Client: How can an antibody hold a patch that mixes acidic, basic and greasy side chains? The target is bacterial glucosamine--fructose-6-phosphate aminotransferase, or possibly one domain of it.

Target: MLTLNKSLESWDTTEFKKVIKAELENLAKGTLPLQQATNQGGIVDDTNISALINHCSENETSMQIKVGIFFNEIVAGCNCDDDPASDNTYCELLVNIDKSSAETTFALI

Starting Fv, numbered sequentially along each chain: VH: EVQLEESGPELVRPGTSVKISCKASGYGSDGLLIGWVKQRPGHGFEWIGDISVRLGETTNNEKFRGKAILTADTSSSTAYMQLSSLTSEDSAVYFCARVDPITLVMDYWGQGTSVTVSS VL: DIVLTQAAFSNPVTLGASASISCRSSKSVVDSDGDTYLYWYLQKPGQSPQLLIYQGSKLASGAPDRFSGSGSGTDFTLRISRVEAEDVGVYYCAQSLETPYTFGGGTKLEIK

Predicted starting complex, target first:
């Protein structure tokens, strides 16, 4: 169960944008559903992602945060001697945080 | 659609204290971030500080250290500001406003509380 | 402290004409992600301030679309495309990039 506890604890403070940006950018590799957002069918490199925090809304049970994610996509070269190429790719995710448990899910927008 | 209602006008003597309330209602939760602002003729607006109603945590303007104390009551969705050691320079209209935690804009404002310090 | 400078008065405008109000910041109000922490408020006589523009250029919910904001970094402009009598009041810019958060001195819009 993935949780964003620090983000949930700070959501109504002046620190929220900084906190959620840091938590998202420090997630373990493979946590975000980025493979579906590749433009060239390459391999996701999410070792150094950058998150933009665009919008937050909430209801009685959850918070929904719209974020932009920059990540790298590793694409094979044209022949067997070429090094792979790395392209910067962008996608938007909806981050849902349960208010009672901090359980967090991601959906590609 | 947060609505903020402040307590009524205050006429007080120098050297005393006053406590202003700001009650939130409407769509939203008890986790509101409330900012406080002072307005005097000729001095414009001055930011006093913000408070998380849920946590009681504050961010304060150093100019108001020792003058303004921000508190909150989560169960009633109410923020408070206490002004102490009142002088004529504290005569002003005091506003509370909801602060958006992403943009830090004050998007919903209370009606203002007039404080008049008179001897 | 970030100082926001506004002229105290706009030139008087005719109803239906356009008006512009300027705000200059002593330093950039844009953060490292490119987000702008500059806002425009209108205080009509006897009323609380109301938000018109946030993040330099975005129209607030409920604000009339004849208001627009532009600018970058340190120089910002609020534009009113068709001034109406209800637009009379004092316009303030404000910043929240750094504490203490600060306001401009206000620009009074007058109808001639």
């Amino acid at each position: 169960m993935l949780t964003l506890n620090k983000s949930l604890e700070s959501w109504d403070t002046t620190e929220f944008k900084k906190v959620i940006k840091a938590e998202l950018e420090n997630l373990a590799k493979g946590t975000l559903p980025l493979q579906q957002a590749t433009n060239q069918g390459g391999i996701v490199d999410d070792t150094n992602i950058s998150a933009l925090i665009n919008h937050c809304s909430e209801n009685e049970t959850s918070m929904q945060i719209k974020v932009g994610i920059f990540f790298n996509e590793i694409v094979a070269g044209c022949n067997c001697d070429d090094d792979p190429a790395s392209d910067n790719t962008y996608c938007e995710l909806l981050v849902n945080i349960d208010k009672s448990s901090a359980e967090t899910t991601f959906a590609l927008i | 659609e947060v609505q903020l209602e402040e307590s009524g006008p205050e006429l007080v003597r120098p050297g005393t204290s006053v406590k202003i309330s700001c009650k939130a209602s409407g769509y939203g939760s008890d986790g509101l971030l409330i900012g406080w602002v002072k307005q005097r003729p000729g001095h414009g607006f001055e930011w006093i500080g913000d408070i998380s109603v849920r946590l009681g945590e504050t961010t304060n303007n150093e100019k108001f250290r020792g003058k303004a104390i921000l508190t909150a009551d989560t169960s009633s969705s109410t923020a408070y500001m206490q002004l102490s050691s009142l002088t004529s320079e504290d005569s002003a209209v005091y506003f509370c406003a909801r602060v958006d935690p992403i943009t830090l804009v004050m998007d919903y404002w209370g009606q203002g509380t007039s404080v008049t310090v008179s001897s | 402290d970030i100082v926001l400078t506004q002229a105290a008065f706009s030139n008087p405008v005719t109803l239906g004409a356009s008006a512009s109000i300027s705000c200059r910041s002593s330093k950039s109000v844009v953060d490292s992600d490119g987000d702008t922490y500059l806002y425009w408020y209108l205080q009509k006589p006897g009323q609380s301030p109301q938000l018109l523009i946030y993040q330099g250029s975005k129209l607030a919910s409920g604000a009339p679309d004849r208001f627009s904001g532009s600018g970058s970094g340190t120089d910002f402009t609020l534009r009113i495309s068709r001034v109406e009598a209800e637009d009379v009041g004092v316009y303030y810019c404000a910043q929240s990039l750094e504490t203490p958060y600060t306001f401009g001195g206000g620009t009074k819009l007058e109808i001639k």

Consultant: It must offset the cost of stripping water from charged groups while fitting the nonpolar surface between them. All structures and binding outcomes here are computed predictions, not measurements.

Client: Does heavy-chain p.Ser52Arg + p.Ile102Ala gain or lose affinity?

Consultant: It loses heavily, by prediction. Ser52 only grazes target Asp12 and Thr13, while Ile102 packs against target Phe16, Ile53 and Cys56. The variant has no reliable pose; crowding from arginine or lost packing with alanine could be responsible.

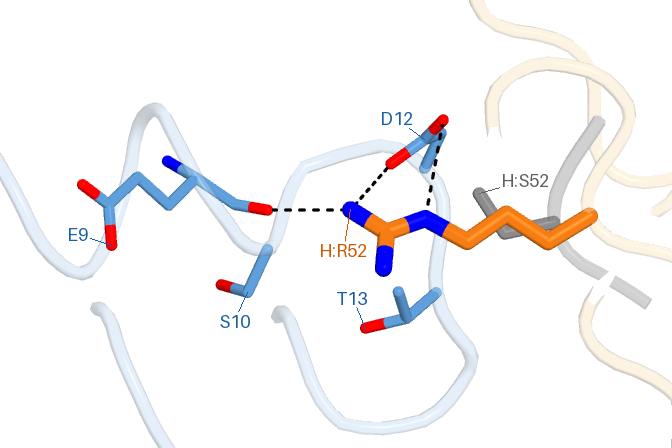
Heavy-chain p.Ser52Arg near target Glu9, Ser10, Asp12 and Thr13, with the old side chain gray, the new orange and the target blue. Dashes in these pictures mark polar contacts in a single prediction; the text follows the consensus of the predictions, so the two can differ.

Client: Does binding rise after heavy-chain p.Thr103Asp?

Consultant: No, predicted binding stays about flat. Neither residue makes steady target contact. Heavy-chain Ser52 gains a hydrogen bond to the target's Asp12 backbone, without evident benefit.

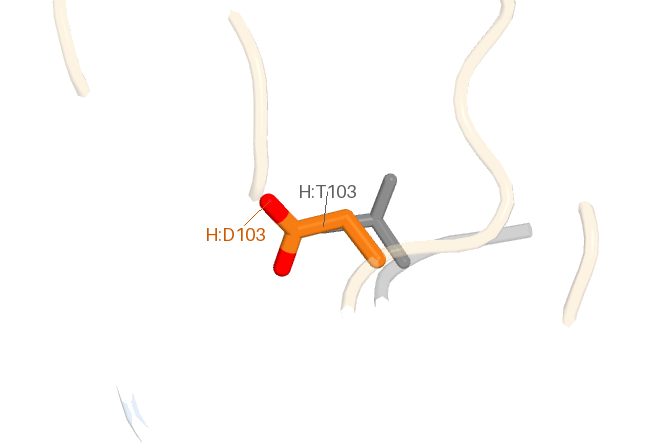
Heavy-chain p.Thr103Asp, with no target residue close enough to draw.

Client: What is your best estimate for heavy-chain p.Leu55Tyr?

Consultant: It greatly weakens predicted binding. Leu55 brushes target Glu9, Asp12 and Thr13, and tyrosine leaves no dependable pose. Its ring may be too bulky there.

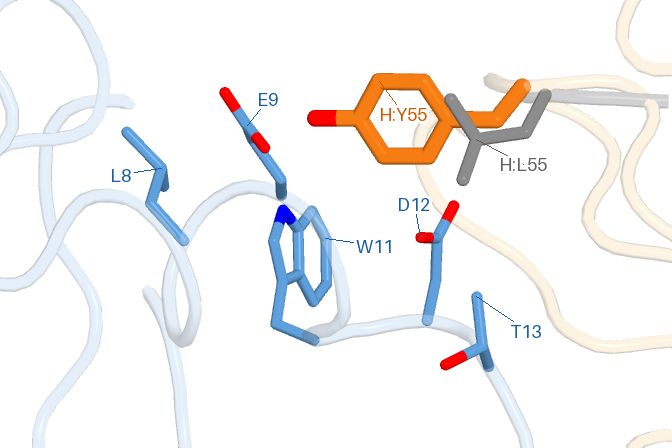
Heavy-chain p.Leu55Tyr beside target Leu8, Glu9, Trp11, Asp12 and Thr13.

Client: How does heavy-chain p.Leu33Lys + p.Asp100Tyr fare?

Consultant: Modelled binding is severely impaired. Leu33 lies against the target's Asp12–Thr14 loop, whereas Asp100 has no lasting contact. No clear pose emerges. Burying lysine's charge could be costly, but this pair cannot separate the swaps.

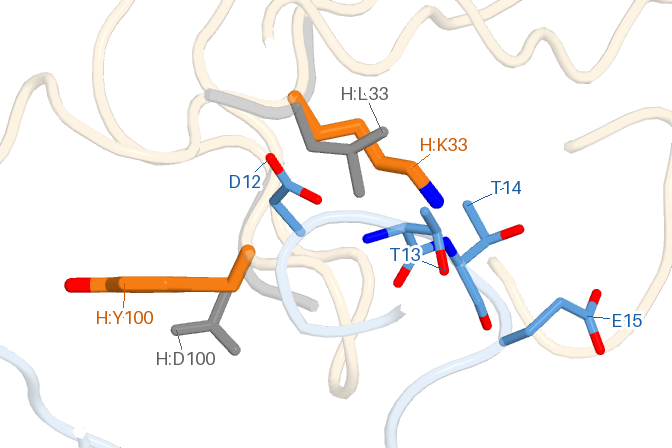
Heavy-chain p.Leu33Lys + p.Asp100Tyr overlaid on the earlier pose, near target Asp12, Thr13, Thr14 and Glu15.

Client: If built, would heavy-chain p.Leu32Phe + light-chain p.Tyr101Asn beat the reference?

Consultant: Most likely, by prediction, and it becomes the new reference. Position 32 skims target Asp12 either way, and Asn101 gives up tyrosine's faint touch on target Thr14. These contacts don't explain the gain, and neither swap can take sole credit.

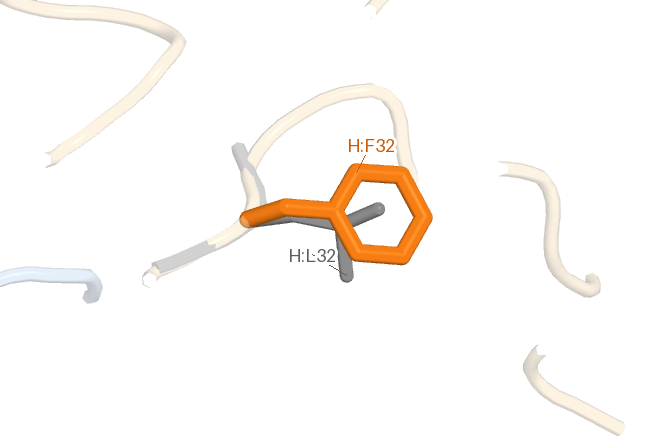
Heavy-chain p.Leu32Phe, with no target residue near enough to show.

Client: Does heavy-chain p.Leu33Lys alone gain or lose affinity?

Consultant: Predicted affinity drops sharply. Leucine's packing on target Asp12, Thr13 and Thr14 gives way to an uncertain pose, so this swap is damaging by itself. Despite the nearby acid, the spot seems to suit a compact nonpolar side chain.

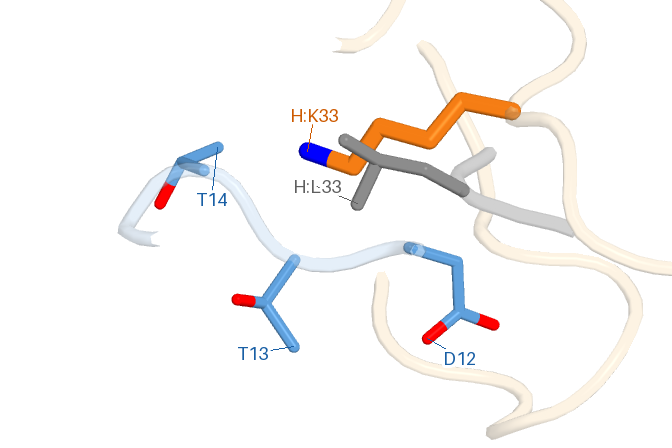
Heavy-chain p.Leu33Lys beside target Asp12, Thr13 and Thr14.

Client: Does binding rise with heavy-chain p.Arg54Ile?

Consultant: No, computed binding falls steeply. Arg54 packs against target Asp12, forms a salt bridge with it, and hydrogen-bonds to the target's Glu9 backbone. Isoleucine can supply neither polar interaction, which probably explains why no convincing pose remains.

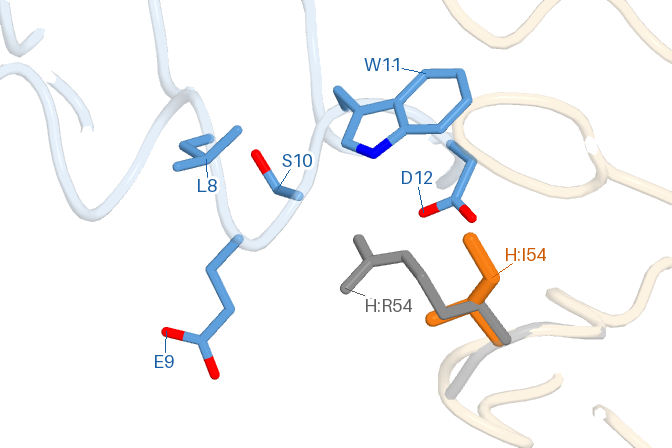
Heavy-chain p.Arg54Ile overlaid on the earlier pose, beside target Leu8 through Asp12.

Client: Would you estimate that heavy-chain p.Leu33Gly + p.Arg54Ser strengthens, weakens or preserves binding?

Consultant: Weakens it greatly, by this estimate. Both original residues hold target Asp12, and the variant lacks a trustworthy pose. Glycine has no side chain to pack, and serine lacks arginine's reach and charge; either loss may matter.

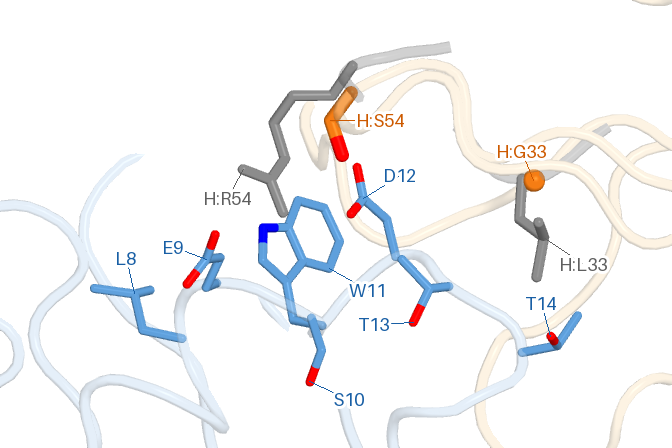
Heavy-chain p.Leu33Gly + p.Arg54Ser overlaid on the earlier pose, along target Leu8 through Thr14.

Client: Characterise the outcome of heavy-chain p.Gly28Val.

Consultant: Predicted binding is essentially unchanged. Glycine grazes target Glu58, Asn59, Glu60 and Lys99; valine grazes just Asn59 and Glu60, while heavy-chain Ser29 gains packing on target Trp11. This edge apparently has room to spare. The reference stays.

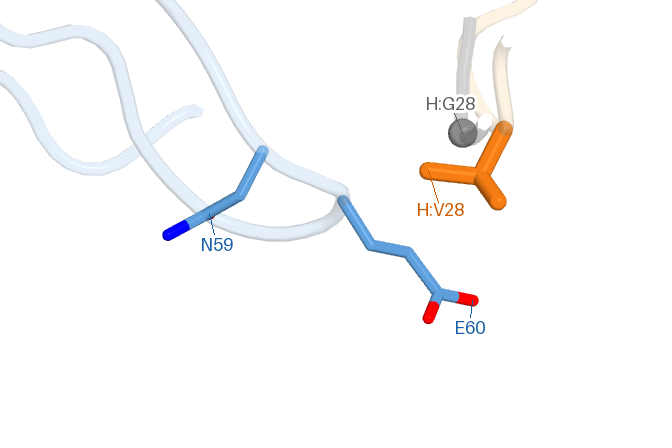
Heavy-chain p.Gly28Val near target Asn59 and Glu60.

Client: Would heavy-chain p.Leu33Arg outdo the reference?

Consultant: Probably not; it is predicted to fall short. Arginine hydrogen-bonds to the target's Asp12 backbone and still packs on Thr14, but loses leucine's packing on Asp12 and Thr13. Heavy-chain Ser29 also loses its hydrogen bond to target Glu58, and heavy-chain Asp50 its packing on target Thr14. The new bond seemingly cannot repay the poorer fit.

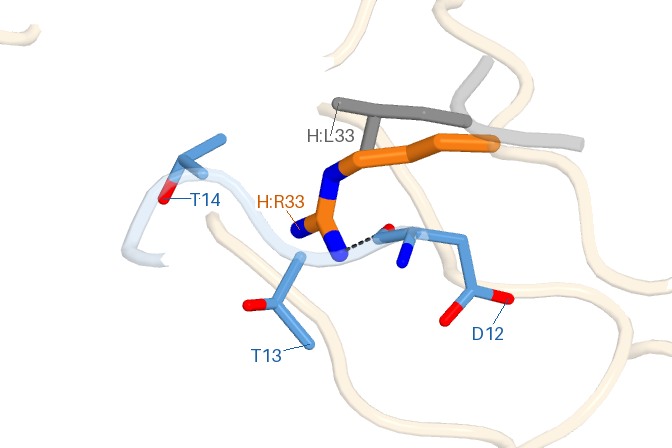
Heavy-chain p.Leu33Arg beside target Asp12, Thr13 and Thr14.

Client: Does heavy-chain p.Ile102Leu gain or lose affinity?

Consultant: It gains predicted affinity and becomes the reference. Packing shifts from target Phe16 and Cys56 to Lys17, Ile53 and His55. Heavy-chain Pro101 trades target Phe16 for Asp12, and light-chain Asp33 adds packing and a salt bridge with target Lys17. Leucine is similarly greasy but branches farther from the backbone, which may seat it better between the target's helix and strand.

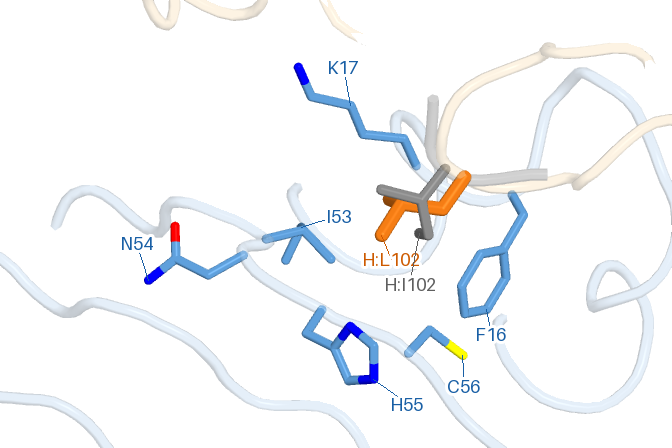
Heavy-chain p.Ile102Leu among target Phe16, Lys17, Ile53, Asn54, His55 and Cys56.

Client: Does binding rise after light-chain p.Asp33Tyr?

Consultant: No, it is expected to fall a long way. Aspartate forms salt bridges with target Lys17 and Lys21, and packs against them and Leu52. Tyrosine keeps only the Lys21 packing, though heavy-chain Pro101 regains target Phe16. The lysines evidently favor a negative charge here.

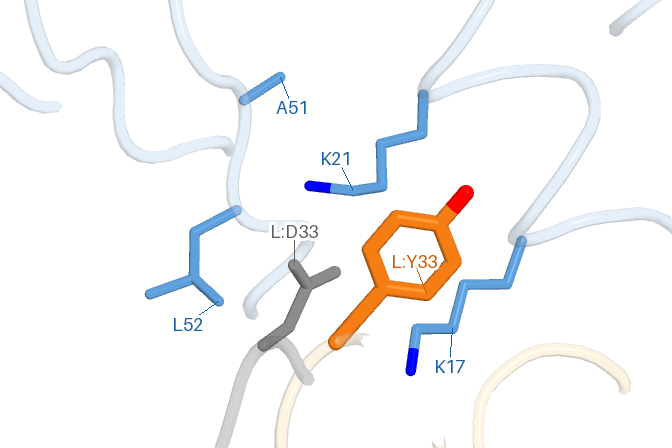
Light-chain p.Asp33Tyr near target Lys17, Lys21, Ala51 and Leu52.

Client: What is your estimate for heavy-chain p.Asp30Glu + p.Leu102Lys?

Consultant: Much weaker modelled binding. Asp30 hardly meets target Trp11, while Leu102 rests on target Lys17, Ile53 and His55. The variant finds no credible pose. A positive charge beside target Lys17 is the likelier culprit, though neither swap is isolated.

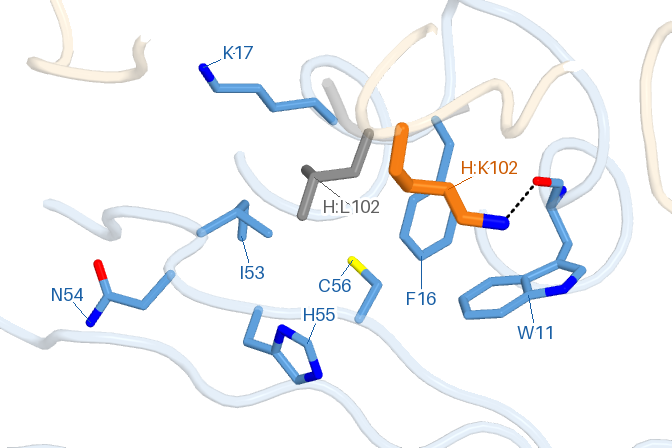
Heavy-chain p.Leu102Lys among target Trp11, Phe16, Lys17 and Ile53 through Cys56.

Client: Characterise heavy-chain p.Asp30Ser + light-chain p.Tyr37Trp.

Consultant: Predicted binding is impaired. Ser30 exchanges a light touch on target Trp11 for a hydrogen bond to target Lys99. Trp37 packs on target Lys17 but loses tyrosine's hydrogen bond to it, and light-chain Asp33 stops packing there. Disturbing that lysine's partners may outweigh the new bond, although either swap could contribute.

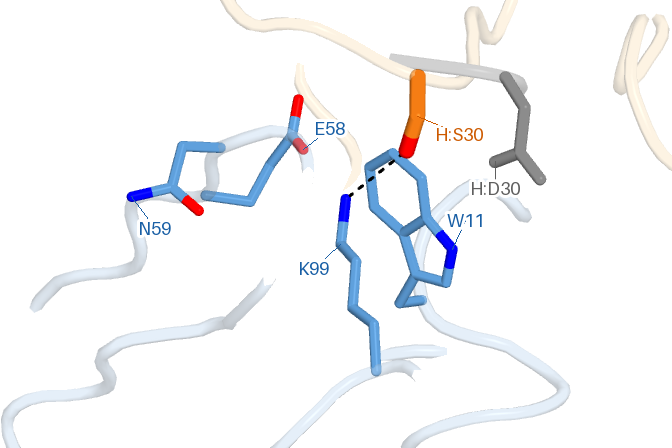
Heavy-chain p.Asp30Ser near target Trp11, Glu58, Asn59 and Lys99.

Client: If built, would heavy-chain p.Leu33Tyr + p.Leu102Ser beat the reference?

Consultant: Probably not; predictions put it far behind. The leucines pack on the target's Asp12–Thr14 loop and on Lys17, Ile53 and His55, respectively, and without them the pose is unresolved. Tyrosine may be too large, serine too small and polar, or both.

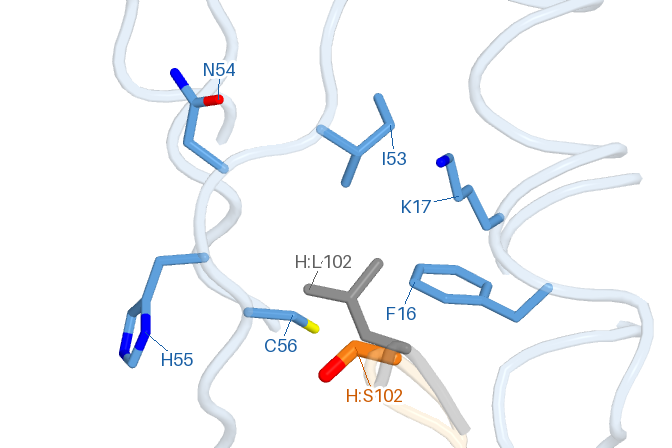
Heavy-chain p.Leu102Ser overlaid on the earlier pose, among target Phe16, Lys17 and Ile53 through Cys56.

Client: Which design comes out best overall?

Consultant: The one carrying heavy-chain p.Leu32Phe + p.Ile102Leu and light-chain p.Tyr101Asn. It is predicted to bind far better than the start, with a confidently modelled interface.

Final sequences: VH: EVQLEESGPELVRPGTSVKISCKASGYGSDGFLIGWVKQRPGHGFEWIGDISVRLGETTNNEKFRGKAILTADTSSSTAYMQLSSLTSEDSAVYFCARVDPLTLVMDYWGQGTSVTVSS VL: DIVLTQAAFSNPVTLGASASISCRSSKSVVDSDGDTYLYWYLQKPGQSPQLLIYQGSKLASGAPDRFSGSGSGTDFTLRISRVEAEDVGVYYCAQSLETPNTFGGGTKLEIK

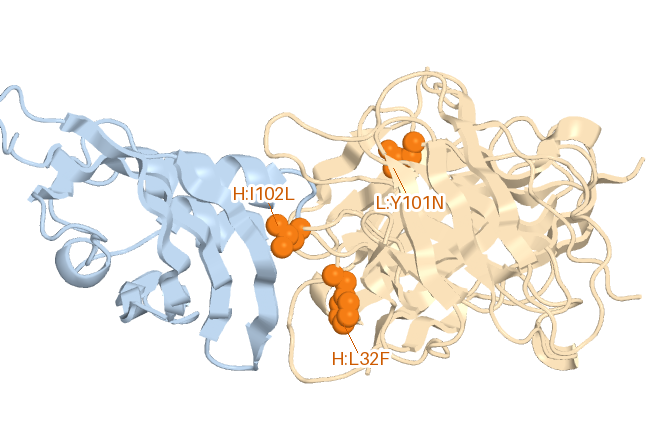
The final complex, target pale blue and binder pale orange, with side chains that differ from the start as orange spheres.

Client: What does this target want from a binder?

Consultant: The predictions favor matched charges around snug nonpolar packing. Target Asp12 pairs with heavy-chain Arg54. Target Lys17 draws on acidic light-chain Asp31, Asp33 and Asp35 and the hydroxyl of light-chain Tyr37, with Asp33 also reaching target Lys21. Leucine suits heavy-chain 33, against the target's loop, and heavy-chain 102, against its helix and strand. Heavy-chain Ser29, Pro101 and Leu104 add support at target Glu58, Trp11 and Thr14, respectively.

They argue against a positive charge at heavy-chain 33, tyrosine at heavy-chain 55, and removing the charge of heavy-chain Arg54 or light-chain Asp33. Small or charged residues at heavy-chain 102 also look unfavorable, though that evidence comes only from paired swaps.